Target, a DUF6907 domain-containing protein from Streptomyces: MQNNVPPPCARLDGQCTGEHCGDRGDPREPIHHGPEHGLNVSFADHPLIPFQLTQWEDEQPRLTVYAGRVWPDLTVAQVDELLVAFDQYTGALRVAREHLARAAAEDDAGRFVARHFPQISAFLTSEREREAGR
Starting nanobody, numbered sequentially like the target: EVQLVESGGGLVQPGGSLRLSCVGSGRISRFFATGWYRQAPGQEPEFLARIRSRGKLIYADSVKGRFTISRDLAKSTVYLQMDYLKPEDTAVYYCNALVFGTFEHAWGQGTQVTVSS

Modelled complex:
Amino acid sequence: MQNNVPPPCARLDGQCTGEHCGDRGDPREPIHHGPEHGLNVSFADHPLIPFQLTQWEDEQPRLTVYAGRVWPDLTVAQVDELLVAFDQYTGALRVAREHLARAAAEDDAGRFVARHFPQISAFLTSEREREAGR
Amino acid sequence: EVQLVESGGGLVQPGGSLRLSCVGSGRISRFFATGWYRQAPGQEPEFLARIRSRGKLIYADSVKGRFTISRDLAKSTVYLQMDYLKPEDTAVYYCNALVFGTFEHAWGQGTQVTVSS
């Protein structure tokens, strides 16, 4: 395992961090995930309404959002800070939406081949197994 | 600071049943996925079951049909119902969570299950 740099991962339209898939994850259930985004404000100890692109190895990609709990009562100054954070959040969310759309399209193409061309899908699986064994 | 806490282990005769519970709190209650592992002395940890974020259930072949995982999201609790227990099920059982954000595993301290006559 290389120090300081995770191996490249093409999942999630290139957004997978590589930190918990392949050799770095649970080999029986690898998980692909992108970086965490959220509303970053000084009065919360974690980003509010955070989201990440996620994909279990055997499932379609998703955008996972953790809505969290009841928010604290806010002062005017805290609302002003929150408004700035929303601008950044909306930007990140738009970028994530585009990555999700591309990742989903790539995943649908793979599922279409497996469903409608099973002999091709079986051949490709056999080639990957032979290559992984070497 | 606050961990996952397992309970429900103990001594049981072959063929018996146990129900394990695991409670999370604080940051650890932000589950992306939850599950159970076990470790017998001198062996590597063995995956048993997981509930994924959207509710999909995954079982290891060794326990499929005998063990049932479930959860109560309102209580931040995951359960493992173990039926038809065998001596080879003797181990320390750990609950596990994949924590949203870092996707690192959070672990409890374990609860002993002993299956013997």
């Amino acid at each position: 395992m290389q120090n300081n740099v995770p191996p490249p991962c093409a999942r999630l339209d290139g957004q997978c961090t590589g930190e918990h898939c392949g050799d770095r994850g649970d080999p029986r259930e690898p998980i692909h995930h992108g970086p965490e985004h959220g509303l970053n404000v000084s009065f919360a100890d974690h980003p509010l309404i955070p989201f990440q692109l996620t994909q279990w190895e055997d499932e379609q990609p998703r955008l996972t959002v953790y809505a969290g709990r009841v928010w604290p009562d806010l002062t005017v100054a805290q609302v002003d800070e929150l408004l700035v954070a929303f601008d950044q959040y909306t930007g990140a969310l738009r970028v994530a939406r585009e990555h999700l759309a591309r990742a989903a399209a790539e995943d649908d193409a793979g599922r279409f081949v497996a469903r409608h061309f099973p002999q091709i899908s079986a051949f490709l699986t056999s080639e990957r197994e032979r290559e992984a064994g070497r | 600071e606050v961990q996952l806490v397992e309970s429900g282990g103990g001594l049981v005769q072959p063929g018996g049943s146990l129900r394990l519970s695991c409670v999370g709190s604080g940051r650890i209650s932000r589950f992306f996925a939850t599950g159970w592992y076990r470790q017998a002395p001198g062996q590597e940890p063995e995956f048993l079951a997981r509930i994924r974020s959207r509710g999909k259930l995954i079982y290891a072949d060794s326990v499929k049909g005998r063990f049932t995982i479930s959860r109560d999201l309102a209580k931040s609790t995951v359960y493992l119902q173990m039926d038809y227990l065998k001596p080879e099920d003797t181990a320390v059982y750990y609950c596990n969570a994949l924590v949203f954000g870092t996707f690192e595993h959070a672990w409890g301290q374990g609860t002993q299950v002993t299956v013997s006559s």
The structures and binding effects described here are computed, not measured; they are plausible, but they remain predictions.

The first mutant carried R30M/L98M/F103Q, one substitution in CDR1 and two in CDR3. As for this triple substitution, the binder was predicted to end up binding worse than the parent, the best design so far, which here was the starting nanobody. In the parent, the binder's Arg30 formed a salt bridge with the target's Glu36 and lay against Tyr66, its Leu98 rested on the target's Trp56, and its Phe103 packed among His20, Ile31, His33, Gln52 and Thr54 while its backbone hydrogen-bonded to His20. None of the three new side chains could be placed reliably. Losing a charge opposite Glu36 and an aromatic ring from a largely buried contact may both have hurt, but the trial could not divide the blame. The parent was kept.

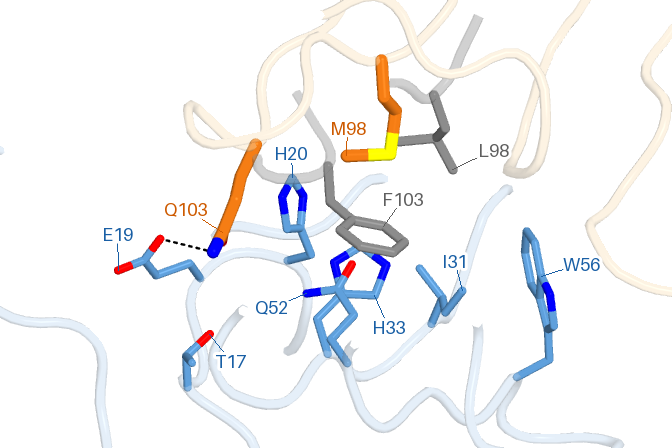
L98M and F103Q on the binder, with the old side chains in gray, the new ones in orange and target residues including His20, Ile31, Gln52 and Trp56 in blue. Here and below, any dashes link polar atoms that lie close in one sampled model; the text goes by what most predictions agree on, which may be fewer bonds.

The next mutant, R27S/F32I/S53R, changed two CDR1 residues and one in CDR2. Relative to the parent, these substitutions were predicted to make the binder a better binder of the target. The binder's Arg27 had hydrogen-bonded to the target's His46, and Ser27 made no lasting contact. Phe32 had touched Ile31, Thr54, Trp56 and Thr64; the smaller Ile32 kept only Trp56. Ser53 had hardly met the target, whereas Arg53 packed against Thr64 and its side chain hydrogen-bonded to the backbone of Val65. The salt bridge from the binder's Arg30 to Glu36 also disappeared. The new Arg53 contacts probably helped offset these losses, though the three changes were not separated. All three were carried forward.

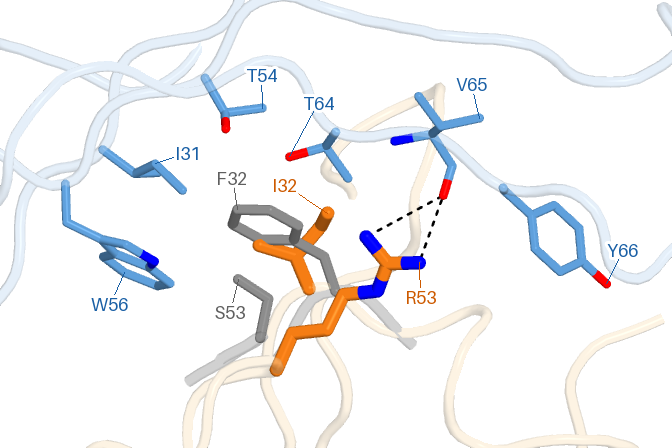
F32I and S53R on the binder, shown with the target's Ile31, Thr54, Trp56, Thr64, Val65 and Tyr66.

R30K/R52L/R54K was then built on that new parent. For this variant, binding was expected to be far weaker than the parent's. The binder's Arg30 now only packed on the target's Tyr66. In CDR2, Arg52 formed salt bridges with Glu29, Asp58 and Glu59 and lay over Trp56, while Arg54 sat against Arg62 despite their like charges. No replacement had a dependable modelled position. Leucine cannot pair with acids, so the R52L change was a likely contributor, but the combination left its share unproven. The parent stayed.

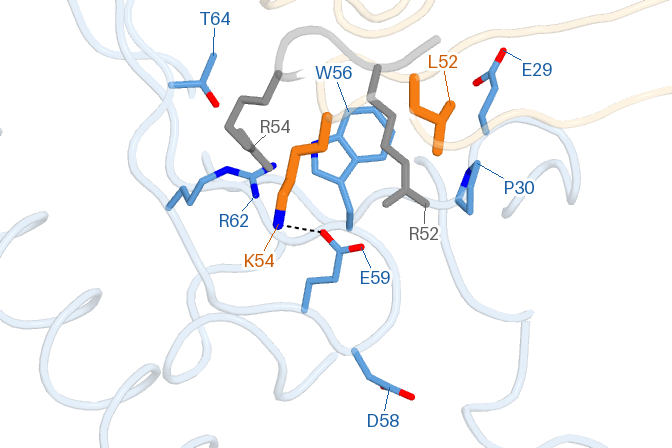
R52L and R54K in the binder's CDR2, shown with target residues including Glu29, Trp56, Asp58, Glu59 and Arg62.

F103Q was next made alone in CDR3. The mutant was classified, by prediction, as affinity-reducing. The binder's Phe103 filled a site formed by the target's His20, Ile31, His33, Gln52 and Thr54, and its backbone hydrogen-bonded to His20. The position of Gln103 was too uncertain to list its contacts. A likely reason for the loss is that glutamine is polar and lacks the aromatic ring that suited this mixed but partly greasy surface. The substitution was therefore unfavorable in its own right, and it was not kept.

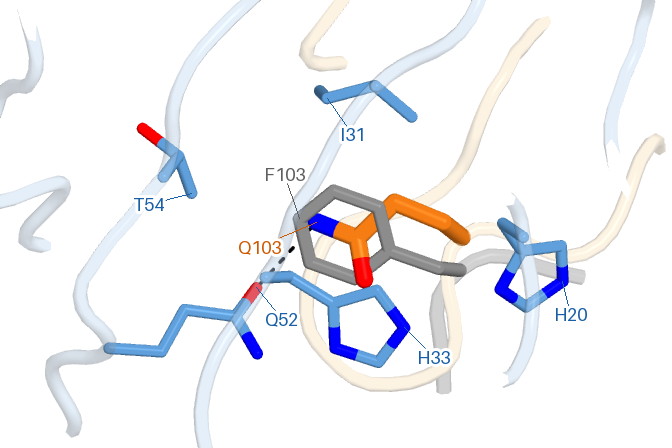
F103Q on the binder, shown with the target's His20, Ile31, His33, Gln52 and Thr54.

The following mutant, R30F, replaced a charged CDR1 side chain with an aromatic one. Under R30F, binding to the target was predicted to be better. The binder's Arg30 had already lost its salt bridge with Glu36 in this parent, leaving only its packing on the target's Tyr66. Phe30 packed on the same tyrosine. The contact partner did not change, but its character did: an aromatic, uncharged side chain probably matched the tyrosine ring better than arginine. Phe30 entered the parent.

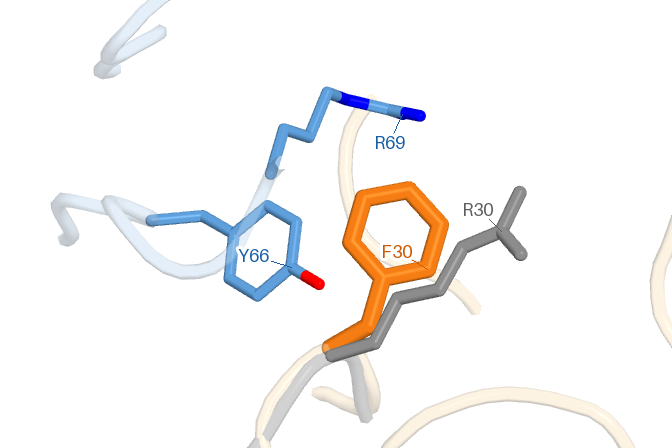
R30F on the binder, shown with the target's Tyr66 and Arg69.

R52M returned to the middle of CDR2. As for R52M, the binder was predicted to end up binding far worse. The parent's Arg52 made salt bridges with three target acids, Glu29, Asp58 and Glu59, and also packed on Trp56. The model gave no firm placement for Met52. Methionine is long enough to cover a hydrophobic surface but carries no charge, so the likeliest cost was the loss of all three ionic contacts. Arg52 was retained.

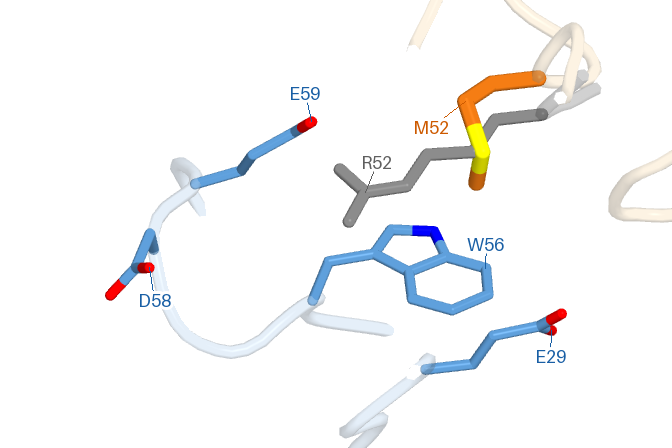
R52M on the binder, shown with the target's Glu29, Trp56, Asp58 and Glu59.

R52Y tested an aromatic residue at the same CDR2 position. Relative to the parent, R52Y was predicted to make the binder a far poorer binder of the target. Again the parent's arginine had bridged Glu29, Asp58 and Glu59 while resting on Trp56, and again the replacement had no well-defined pose. Tyrosine might in principle have suited the target's tryptophan, but it is neutral, and its ring presumably could not make up for the missing positive charge. The parent was unchanged.

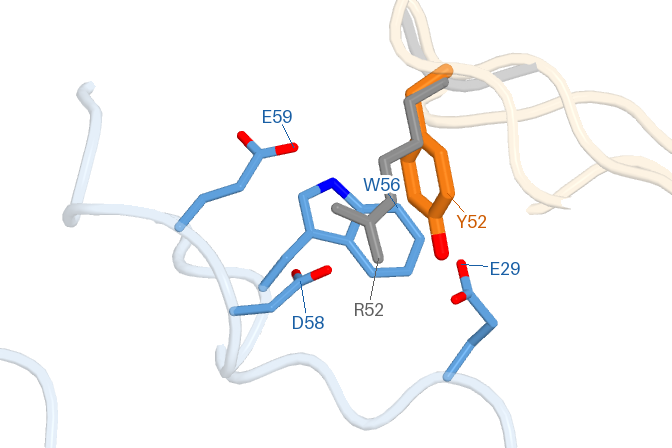
R52Y laid onto the earlier design's pose, shown with the target's Glu29, Trp56, Asp58 and Glu59.

G101P altered the backbone of CDR3 between the two phenylalanines at positions 100 and 103. For the G101P variant, binding was expected to be far weaker than the parent's. The binder's Gly101 had used its backbone to hydrogen-bond to the target's Gln52. Pro101 kept that bond and added packing on Glu36, and Phe30 gained contact with Gly68. Yet Arg53 lost its packing on Thr64, Phe100 its contact with Glu36, and Phe103 its contact with Gln52. Proline is far more rigid than glycine, which may have disturbed the loop and its neighbors. Glycine was kept.

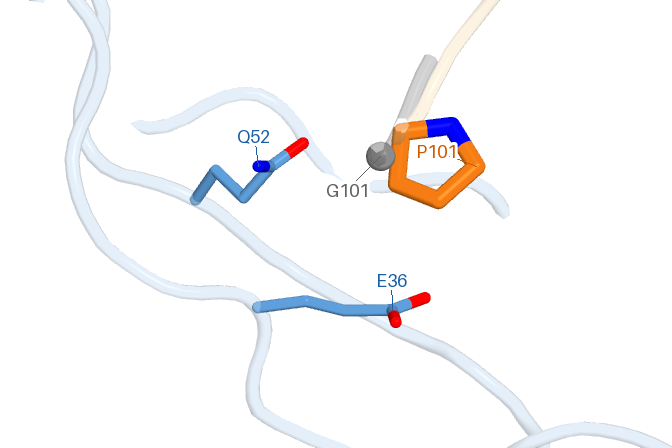
G101P on the binder, shown with the target's Glu36 and Gln52.

R53I revisited the CDR2 position that had earlier changed from serine to arginine. The R53I mutant was classified, by prediction, as affinity-reducing. In the parent, the binder's Arg53 packed on the target's Thr64 and its side chain hydrogen-bonded to the backbone of Val65. Ile53 made only a marginal contact with Thr64, and the hydrogen bond was gone. Isoleucine has no polar group with which to replace it, a plausible source of the loss. Arg53 therefore stayed.

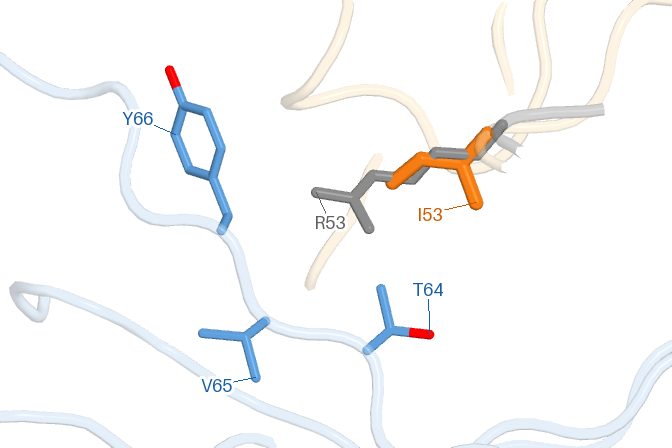
R53I on the binder, shown with the target's Thr64, Val65 and Tyr66.

R52K/R54L/L98Y combined two CDR2 substitutions with one in CDR3. Under this combination, binding to the target was predicted to be far worse. In the parent, the binder's Arg52 engaged Glu29, Asp58, Glu59 and Trp56, Arg54 lay against the like-charged Arg62, and Leu98 packed on Ile31 and Trp56. None of the new side chains was confidently positioned. The contacts could not show which change did the damage, and removing the Arg54 charge near Arg62 brought no visible rescue. The parent was carried on unchanged.

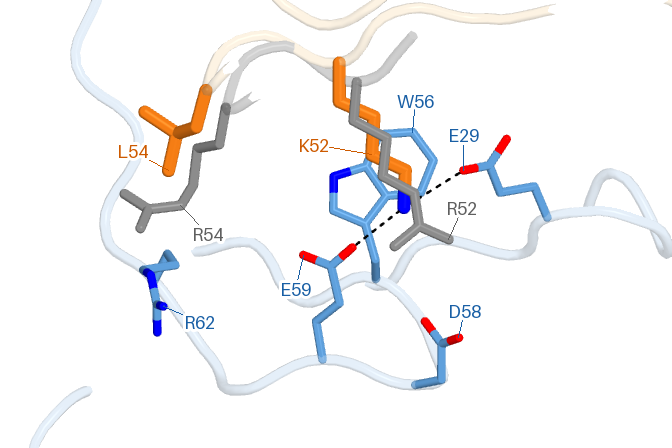
R52K and R54L in the binder's CDR2, shown with the target's Glu29, Trp56, Asp58, Glu59 and Arg62.

L98F then examined the CDR3 leucine alone. As for L98F, the binder was predicted to end up binding far worse. The parent's Leu98 touched both Ile31 and Trp56 of the target; Phe98 retained Trp56 but lost Ile31. Both side chains are hydrophobic, so polarity does not explain the result. The larger, flat ring may simply have fitted this small site less well than the compact, branched leucine. Leu98 was retained.

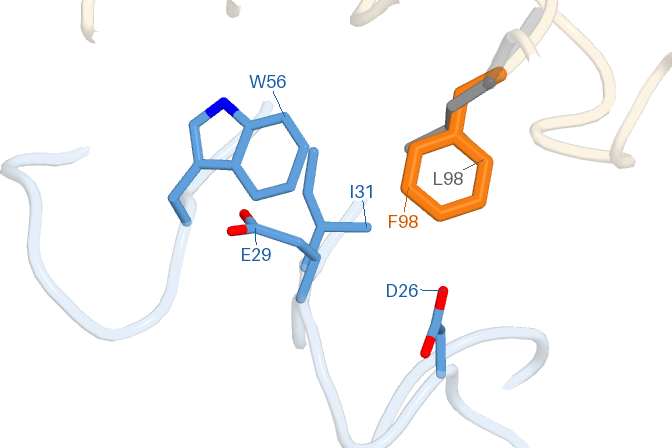
L98F on the binder, shown with the target's Asp26, Glu29, Ile31 and Trp56.

R52K, now on its own, preserved the positive charge in CDR2. Relative to the parent, R52K was predicted to make the binder a far poorer binder of the target. Lys52 kept salt bridges with the target's Glu29 and Glu59 and still packed on Trp56, but it lost the bridge to Asp58 that Arg52 had made. Nearby, the binder's Lys56 gained a salt bridge with Glu59, while Arg50 lost packing on Glu29 and Arg54 lost packing on Arg62. Charge alone was apparently not enough; arginine's broader charged group probably served the three acids better. The substitution was dropped.

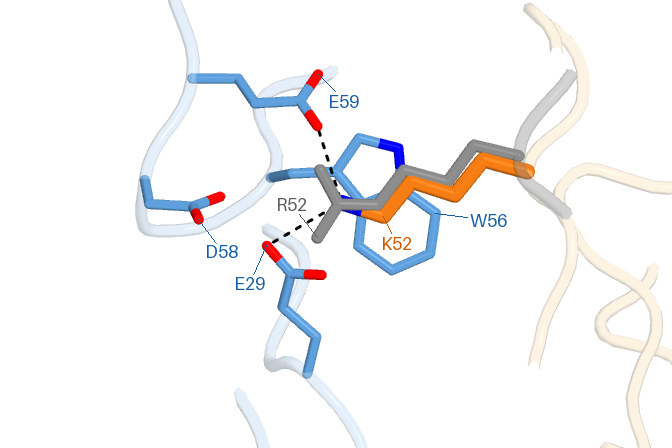
R52K on the binder, shown with the target's Glu29, Trp56, Asp58 and Glu59.

R50H changed the neighboring CDR2 arginine. For the R50H variant, binding was expected to be weaker than the parent's. The binder's Arg50 had formed salt bridges with the target's Asp26 and Glu29 and packed on Glu29. His50 hydrogen-bonded to Glu29 and packed on both Glu29 and Trp56, but the link to Asp26 was lost. Histidine is usually mostly neutral near physiological pH, so it was probably a weaker partner for these acids, even with the added tryptophan contact. Arg50 remained.

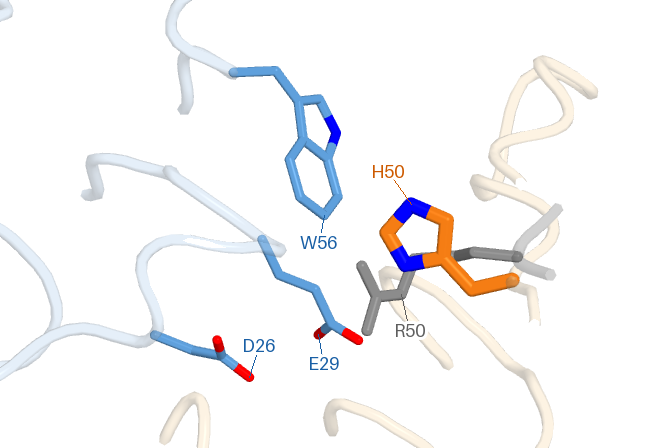
R50H on the binder, shown with the target's Asp26, Glu29 and Trp56.

F100W enlarged an aromatic residue in CDR3. The F100W mutant was classified, by prediction, as strongly affinity-reducing. The binder's Phe100 packed on the target's Glu36, Pro50, Phe51, Gln52 and Thr64. Trp100 held on to most of that surface, touched Tyr66 and hydrogen-bonded to Glu36. However, the backbone hydrogen bond from the binder's Gly101 to Gln52 vanished. The bulkier side chain may have displaced the adjoining loop, costing more than its new contacts returned. Phe100 was kept.

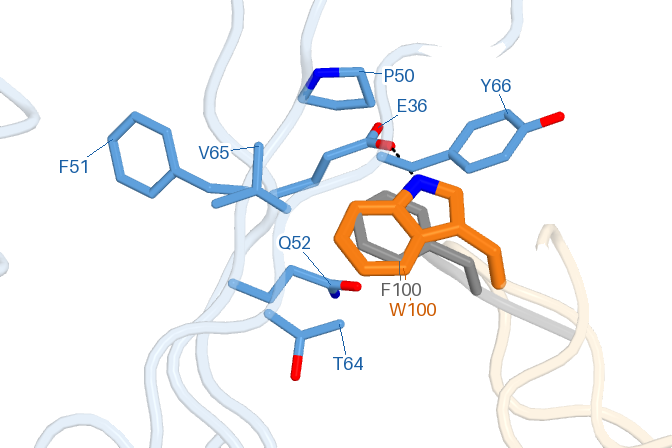
F100W on the binder, shown with target residues including Glu36, Pro50, Phe51, Gln52, Thr64 and Tyr66.

S29N made a small polar exchange in CDR1, beside Phe30. Under S29N, binding to the target was predicted to be better. The binder's Ser29 had only grazed the target's Tyr66, and Asn29 did much the same. No other contact change was recorded, so the contacts do not explain the gain. Asn29 nevertheless joined the parent.

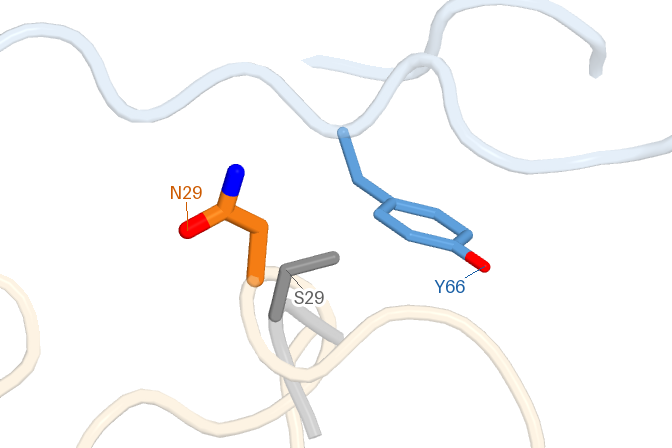
S29N on the binder, shown with the target's Tyr66.

F103R placed a positive charge at the CDR3 position where glutamine had been tried. As for F103R, the binder was predicted to end up binding far worse. The parent's Phe103 packed on the target's His20, Ile31, His33, Gln52 and Thr54, whereas Arg103 could not be located with confidence. A long, charged side chain was probably a poor substitute for a hydrophobic ring here. Together with F103Q, the result suggested that the aromatic side chain mattered. Phe103 stayed.

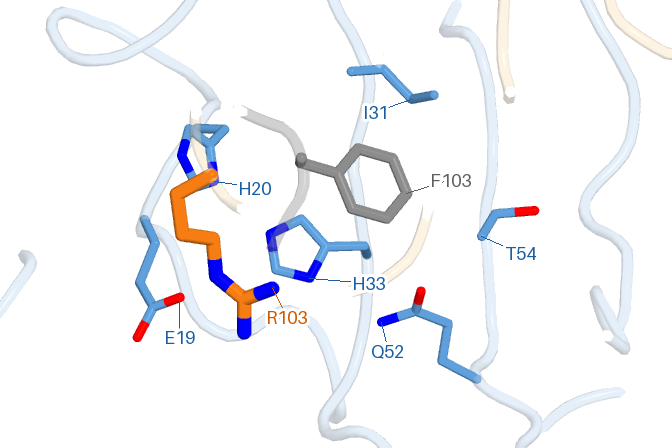
F103R laid onto the earlier design's pose, shown with target residues including Glu19, His20, Ile31, His33, Gln52 and Thr54.

R52T put a short, neutral side chain in CDR2. Relative to the parent, R52T was predicted to make the binder a far poorer binder of the target. Thr52 still packed on the target's Trp56, but all three salt bridges, to Glu29, Asp58 and Glu59, were gone. Since contact with the tryptophan survived, the missing charge was the more likely cause. The parent kept its arginine.

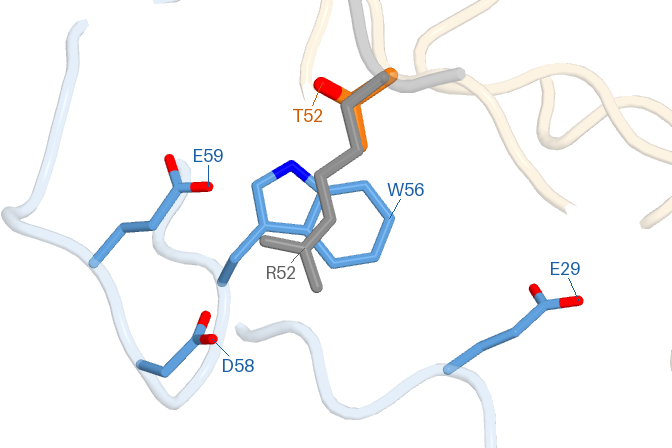
R52T on the binder, shown with the target's Glu29, Trp56, Asp58 and Glu59.

R52Y was tried again, this time in the parent that also carried Phe30 and Asn29. For the R52Y variant, binding was expected to be far weaker than the parent's. Arg52 had still been bridging the target's Glu29, Asp58 and Glu59 and packing on Trp56, and Tyr52 again lacked a reliable pose. The added Asn29 had not made tyrosine acceptable; a neutral ring still seemed unable to replace the arginine's charge. The parent was left as it was.

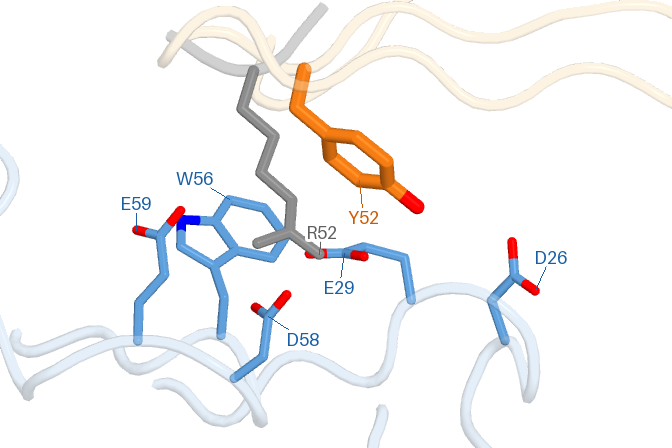
R52Y on the binder, shown with the target's Asp26, Glu29, Trp56, Asp58 and Glu59.

The best design overall was therefore the parent carrying R27S/S29N/R30F/F32I/S53R: EVQLVESGGGLVQPGGSLRLSCVGSGSINFFIATGWYRQAPGQEPEFLARIRRRGKLIYADSVKGRFTISRDLAKSTVYLQMDYLKPEDTAVYYCNALVFGTFEHAWGQGTQVTVSS
It was predicted to bind far better than the starting nanobody, with moderate confidence in its modelled interface.

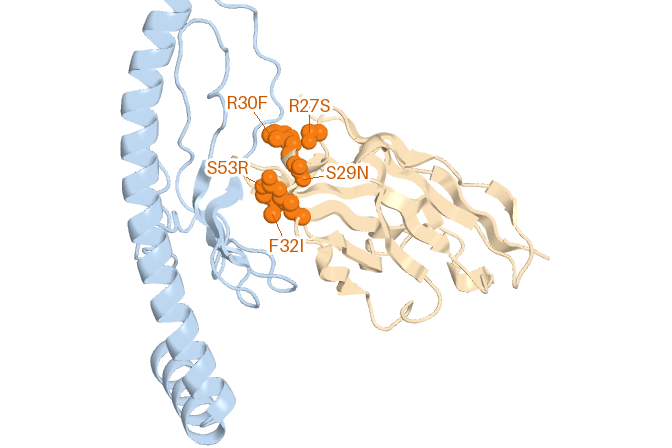
The whole complex, with the target in pale blue, the binder in pale orange and the side chains that differ from the starting nanobody as orange spheres.

What this target wants, according to the predictions, is first a positively charged CDR2 facing its acidic loops. Position 52 of the binder calls for arginine, which bridges Glu29, Asp58 and Glu59 while covering Trp56; methionine, tyrosine, threonine and even lysine were all far worse there. Arginine is also favored at position 50, near Asp26 and Glu29, over histidine, and at position 53, near Thr64 and Val65, over isoleucine.

The second need is a well-fitted, hydrophobic CDR3. Phenylalanine is favored at position 103, where glutamine and arginine both lost ground, and at position 100, where tryptophan was too costly. Leucine at 98 is preferred to phenylalanine; methionine and tyrosine were tried there only in combinations, so their own effects remain open. Glycine at 101 should not give way to proline, even though the backbone bond to Gln52 can survive the change.

In CDR1, the predictions favor phenylalanine at position 30 against the target's Tyr66, and asparagine at 29 for reasons the contacts leave unclear. Ser27 and Ile32 came in together with Arg53, so their separate value is unknown. Arg54, close to the target's Arg62, was changed only alongside Arg52 and also remains unresolved. The main things to avoid are neutral side chains at position 52, polar or charged ones at 103, and the assumption that a larger ring or an extra contact must improve the fit.